Biochemist: The target is UPF0102 protein CMI26_00155 from an Opitutae bacterium: MALKSWLDQTLLQRFIESIYWRIIGLSNDANRAERGRYGEWLSCRFLKGKGYYVLFANWRNPKDRRDEIDLICKDKEVLVFVEVRARSTSSLVSGYDSLTPRKRRALLRACKSYLNQRKQRPKHFRLDIIEVDLPAGTEGKPEIFHHENIALFPHRFH

The starting nanobody, numbered sequentially along its chain: QVQLVESGGGLVQAGDSLRLACAASGITLSTASVGWFRQAPGKEREYIARIRYTDGSTYYADSVKGRYTISRDNAKNTAYLQMNSLKPEDTANYYCAAKPPTGNSEYGSFGAYWGQGTQVTVSS

Predicted structure:
């Protein structure tokens, strides 16, 4: 089956990629898509190291594939939606004002869709942002900035 | 409680040097990325220098590259900005900022801690 074989090859490629990243790191000639996946992979490992339990990576709404959430995690009893921002610039405060109104609306819609598809709505949930600052090339180590509890949800939604 | 306090500003003449200091308490600067910003009257805040917490690598804006050097003294928990060959267009209020690897969203404080600034005035 061509689709099943393609899916198996894709899963194998992601597995090999993760092993390479664990041992070597990001390759010098990584394209934008690989840099984005690397940033998400680093974010996932960072959160696991903080004791988070990762429920989904790259969740898409089965009913509307425009709805995406980079990571969905648990921090103890709190459901945590995570937006990952990978960058290759040395901008100390660029993530400070990083969510456009359009992005906020898209995130809110996606998070609401996830919550409405649960048998039981989680009592406590929040949005976090992880910035991953990837230096140009492979010089220097990535910097990760975890911004907890970013305002997204209206008070009444809780 | 995190506090950043800039010092070392003042009035100097073109061609002079100054060293700004950013003393930190409540945060360990060696584990944070530290940056310097400046804002001239009527202008937007400019990001001018950074030292990264991961490996100590630096960034400089083109407007100051070659003239300014960022550093830190971990024993004193203080970051420095050495400014050489000062020009009248360097006149501004200078701010340090520190960004630790983990922080909370608090009202008005998204992602970085800021000092209150120190004025540098360069006369012709």

Structural biologist: All structures and binding outcomes here are computed predictions, not measurements.

Biochemist: Binder Y59, in CDR2, rests against target S90. Does Y59F make the nanobody stick better?

Structural biologist: No, predicted binding stays roughly level. F59 only grazes target A136, and the lost hydroxyl seems dispensable. The starting design remains the incumbent, our best so far.

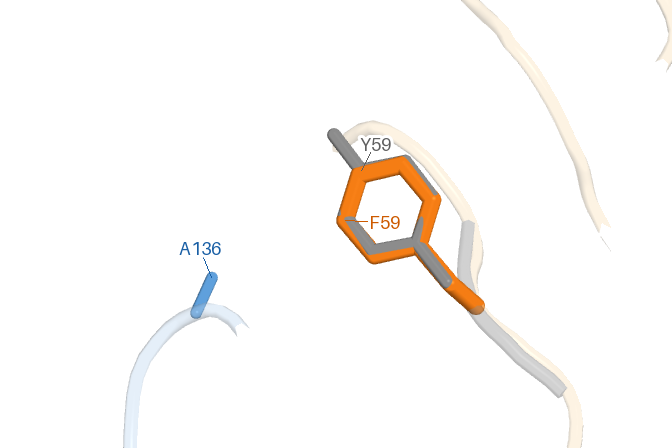
Y59F near target A136, with the old binder laid onto the new pose (old side chain gray, new orange, target blue). In every panel, a dashed line is a polar contact in that particular model; the text counts only contacts that most of the models share.

Biochemist: In CDR3, G103 makes backbone hydrogen bonds with target H146 and E148. Does G103R improve binding?

Structural biologist: Yes, it is predicted to, and becomes the incumbent. R103 keeps those bonds and lies against target H147, probably adding side-chain packing that glycine cannot supply.

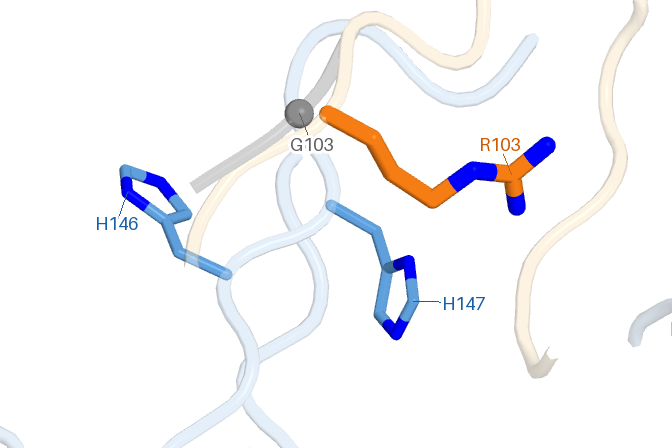
G103R with target H146 and H147.

Biochemist: CDR2's R52 touches target E143 and bonds to K141's backbone. In CDR3, R103 holds target H146 through E148, while S105 meets E148 and I150. Is R52S+R103S+S105A harmful?

Structural biologist: No, it is predicted to be neutral, so the incumbent stays. S52 hydrogen-bonds to target E143, S103 loses its backbone pairing but touches E148, and A105 pairs with target A151. Gains may offset losses.

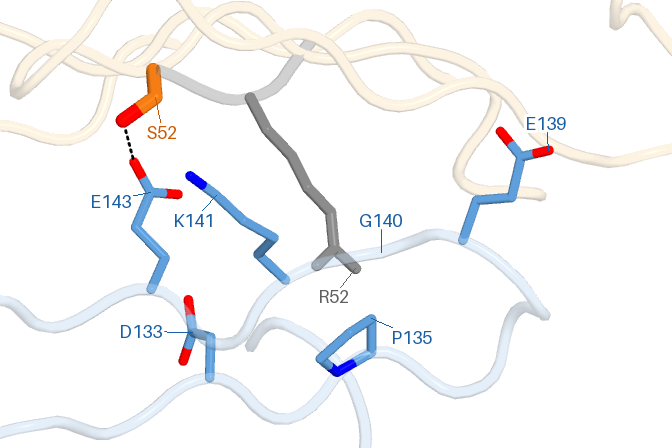
R52S with target D133, K141 and E143.

Biochemist: CDR1's S33 bonds to target E143 and touches F145. In CDR3, P101 pairs with target H146, and G111 skims D97 and H147. Does S33N+P101F+G111S raise, lower or preserve binding?

Structural biologist: It sharply lowers predicted binding. No reliable pose emerges, so although the larger side chains might crowd the interface, no single swap can be blamed.

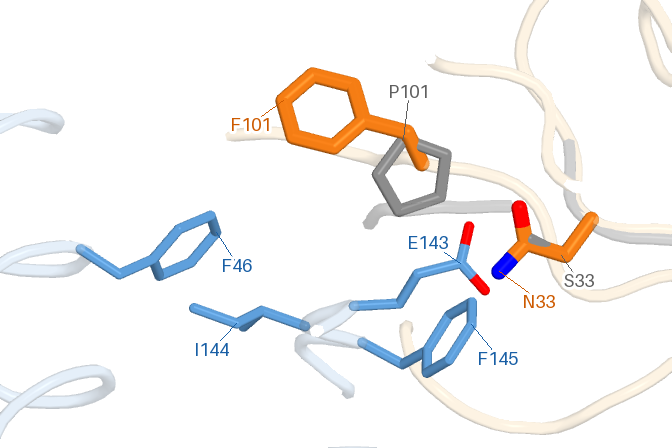
P101F and S33N laid onto the earlier design's pose, with target F46, E143 and F145.

Biochemist: P101 pairs with the backbone of target H146. Would P101R give a tighter grip?

Structural biologist: Yes, predicted binding improves greatly, making this the incumbent. R101 keeps the pairing and reaches F46 on a target helix. Its long side chain plausibly adds packing against that aromatic ring, and removing proline may also relax the loop.

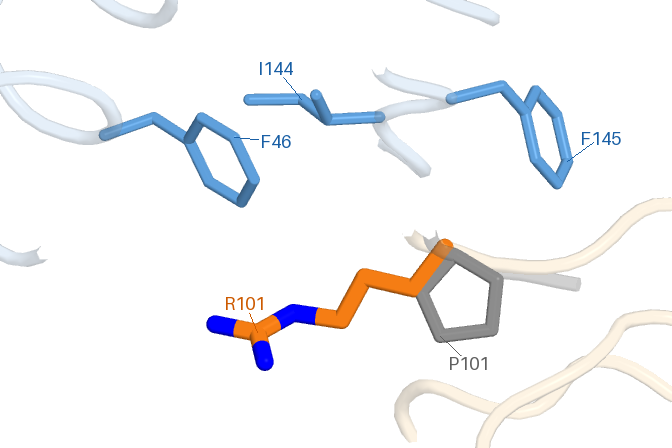
P101R with target F46, I144 and F145.

Biochemist: CDR2's T54 touches target E143 and hydrogen-bonds to it through the backbone. Does T54V improve binding?

Structural biologist: No, it is roughly neutral in the model and is not kept. V54 retains those contacts and adds target K141, suggesting the hydroxyl matters little here.

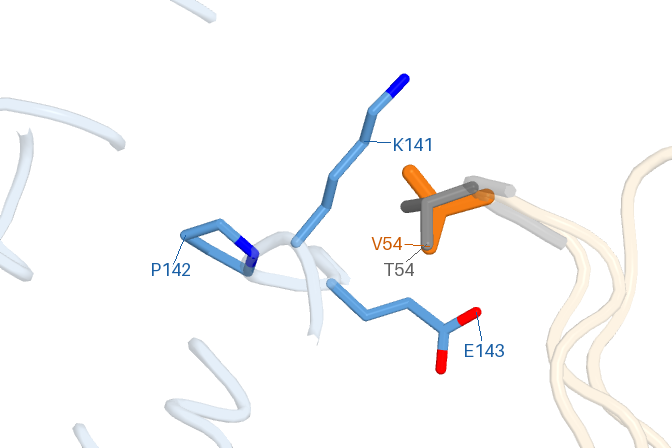
T54V with target K141, P142 and E143.

Biochemist: CDR2's D55 bonds to target K141's backbone. In CDR3, P100 grazes target F145, while F110 nestles among target residues including R85, D97, I129 and H147. Is D55Y+P100M+F110M harmful?

Structural biologist: Yes, predicted binding is far worse. Y55 bonds to target K141 and M100 still grazes F145, but M110 touches a smaller patch and loses the backbone bond to target D97. That may contribute, though the swaps are not separated.

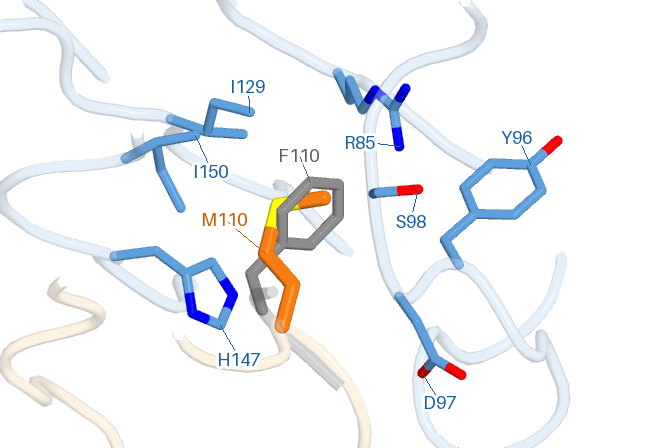
F110M with target R85, D97, I129 and H147.

Biochemist: CDR2's R50 forms salt bridges with target D133 and E143, while T54 and D55 bond to target E143 and K141. What does R50I+T54D+D55W do to binding?

Structural biologist: It lowers predicted binding drastically, leaving no trustworthy pose. Removing a positive charge and adding a negative one beside target E143 could be responsible, as could tryptophan's bulk.

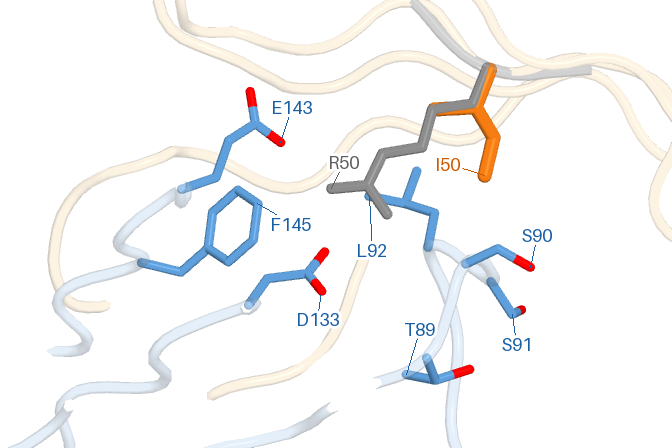
R50I laid onto the earlier design's pose, with target L92, D133 and E143.

Biochemist: The incumbent's R52 lies against target E143. Does R52S alone make it stick better?

Structural biologist: No, predicted binding becomes far worse. S52 hydrogen-bonds to E143, but binder framework residue Y47 loses its hold on target S90 and S91. Since an earlier combination tolerated this swap, its cost probably depends on the surrounding sequence.

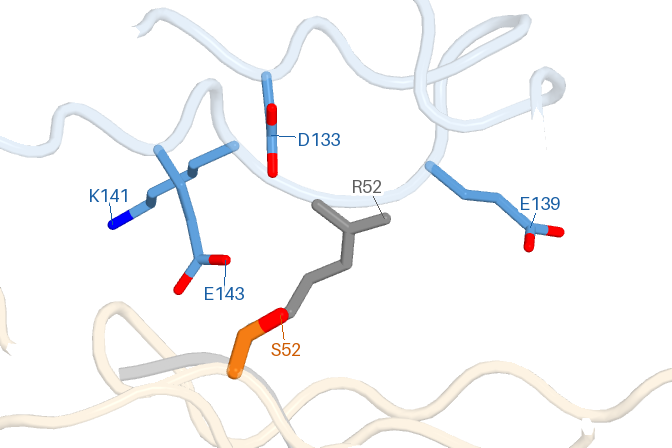
R52S with target D133, E139, K141 and E143.

Biochemist: CDR3's A112 lightly brushes target V93. Does A112Q improve binding?

Structural biologist: No, it makes predicted binding worse. Q112 merely skims target G95, while binder Y47 loses its bonds to the backbone of target S90 and L92. The larger residue may unsettle that patch.

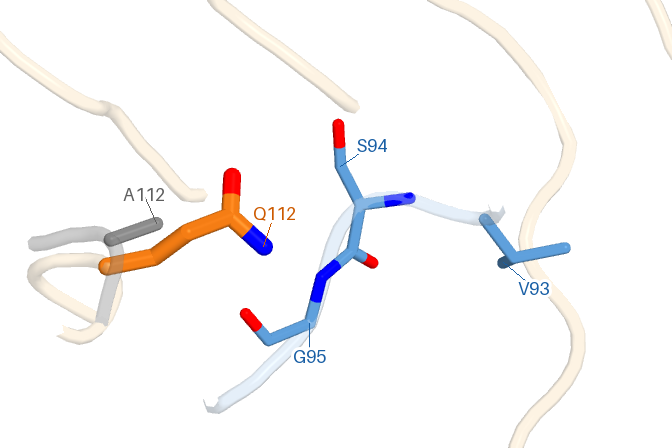
A112Q with target V93, S94 and G95.

Biochemist: CDR3's S109 has only glancing contact with target D97 and I150. Is S109M likely to hurt?

Structural biologist: No, the prediction is neutral, and the incumbent stands. M109 finds no consistent partner, so its hydrophobic side chain apparently adds little.

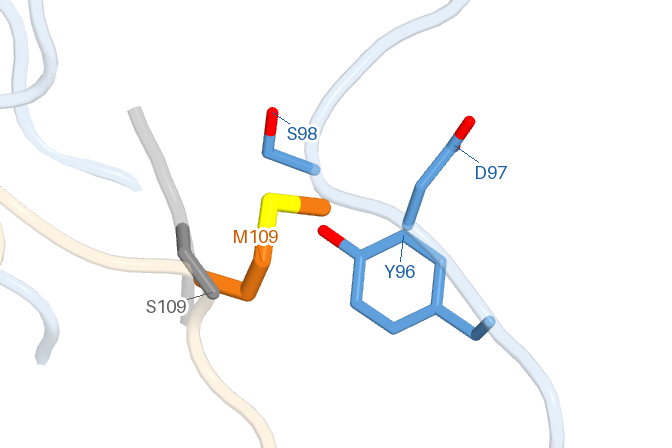
S109M with target Y96, D97 and S98.

Biochemist: CDR2's S57 grazes target G140, while R101 and R103 lean on target F46 and H147. Consider S57R+R101P+R103Y: is binding raised, lowered or preserved?

Structural biologist: It is predicted to fall steeply. R57 gains a salt bridge to target E139, and CDR3's backbone pairing survives, but P101 and Y103 lack the packing on target F46 and H147. That fits the earlier gains from these arginines, without isolating either.

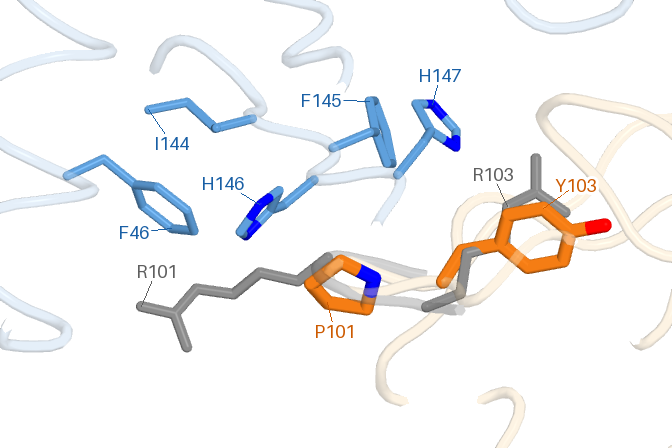
R103Y and R101P with target F46, H146 and H147.

Biochemist: CDR3's G108 sits at the fringe of target S98, R104, I150 and A151. Does G108N strengthen the hold?

Structural biologist: No, modelled binding stays about where it was, so the swap is dropped. N108 hydrogen-bonds to target R104, perhaps offset by contacts lost at binder Y47 and S105.

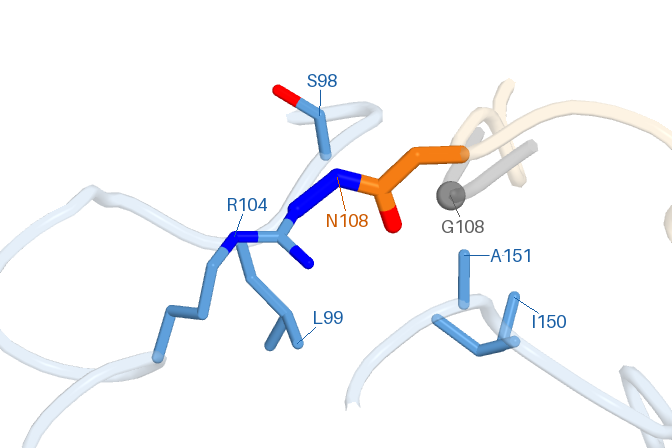
G108N with target S98, R104, I150 and A151.

Biochemist: P100 in CDR3 just reaches target F145. Does P100I improve binding?

Structural biologist: No, it is computed to be roughly neutral, and the incumbent stays. I100 brushes target F145 and H147, and the pose shifts. Binder D55 gains a salt bridge to target K141 as binder Y47 loses hydrogen bonds, possibly an even trade.

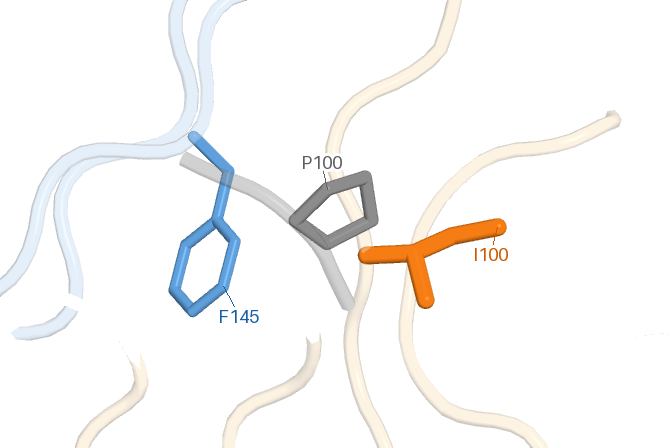
P100I with target F145.

Biochemist: R52 touches target E143, S57 skims target G140, and F110 occupies the patch around target I129 and H147. Is R52S+S57R+F110L harmful?

Structural biologist: No, it is predicted to be beneficial and becomes the incumbent. S52 bonds to target E143, R57 forms a salt bridge with target E139, and L110 fits against target Y96, I129 and H147. R52S alone fares badly, so its companions apparently compensate. Perhaps R57 restores positive charge near these acidic residues, but its share cannot be separated from leucine's.

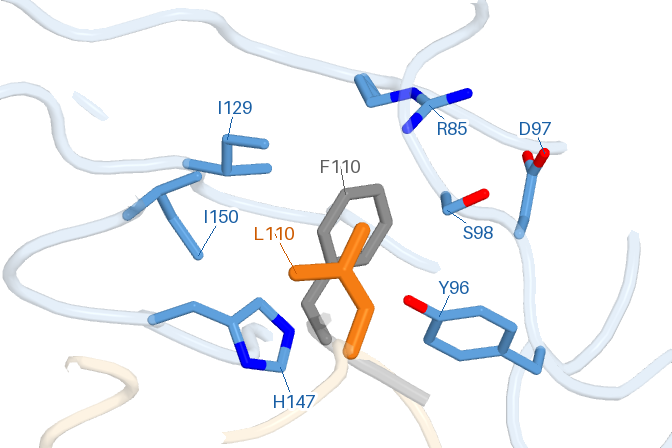
F110L with target Y96, I129 and H147.

Biochemist: CDR3's S105 touches target H147 and I150 and pairs with E148's backbone. Does S105A raise, lower or preserve binding?

Structural biologist: It preserves predicted binding and is not adopted. A105 loses target I150 but keeps H147 and the backbone bond, which probably matter more than the hydroxyl.

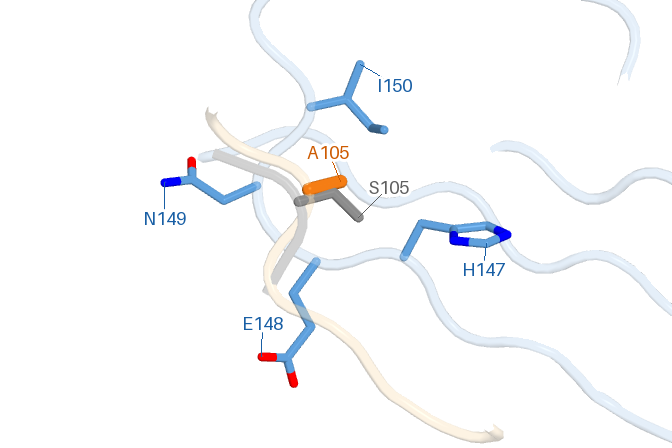
S105A with target H147, E148 and I150.

Biochemist: Which variant is best overall?

Structural biologist: The one carrying R52S+S57R+P101R+G103R+F110L, with a confidently modelled interface and far better predicted binding than the start: QVQLVESGGGLVQAGDSLRLACAASGITLSTASVGWFRQAPGKEREYIARISYTDGRTYYADSVKGRYTISRDNAKNTAYLQMNSLKPEDTANYYCAAKPRTRNSEYGSLGAYWGQGTQVTVSS

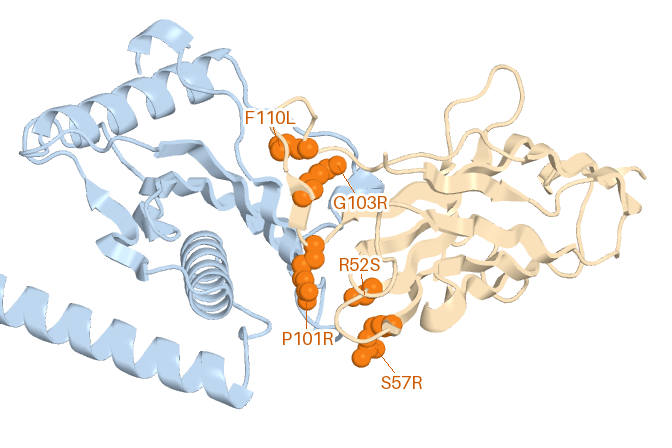
The final complex, target pale blue and binder pale orange, with side chains that differ from the start as orange spheres.

Biochemist: What does this target want from a binder?

Structural biologist: The predictions favor a CDR3 whose backbone pairs with target H146 and E148, with arginines at binder positions 101 and 103 reaching target F46 and H147. Those swaps each help on their own.

They also favor hydrogen-bond donors and positive charge facing the target's acidic residues: binder S33, R50 and S52 at E143, R57 at E139, and K99 at E131. Serine at 52 belongs to an improvement only alongside R57 and L110. Hydrophobic side chains complete the interface, with binder F37 and Y47 over target L92 and V93, Y53 on target F145, and L110 against target Y96 and I129.

The predictions discourage R52S alone, glutamine at 112, and combinations that remove R50 or both R101 and R103. An extra contact at the margin, as with binder V54 or N108, is not enough by itself to improve predicted binding.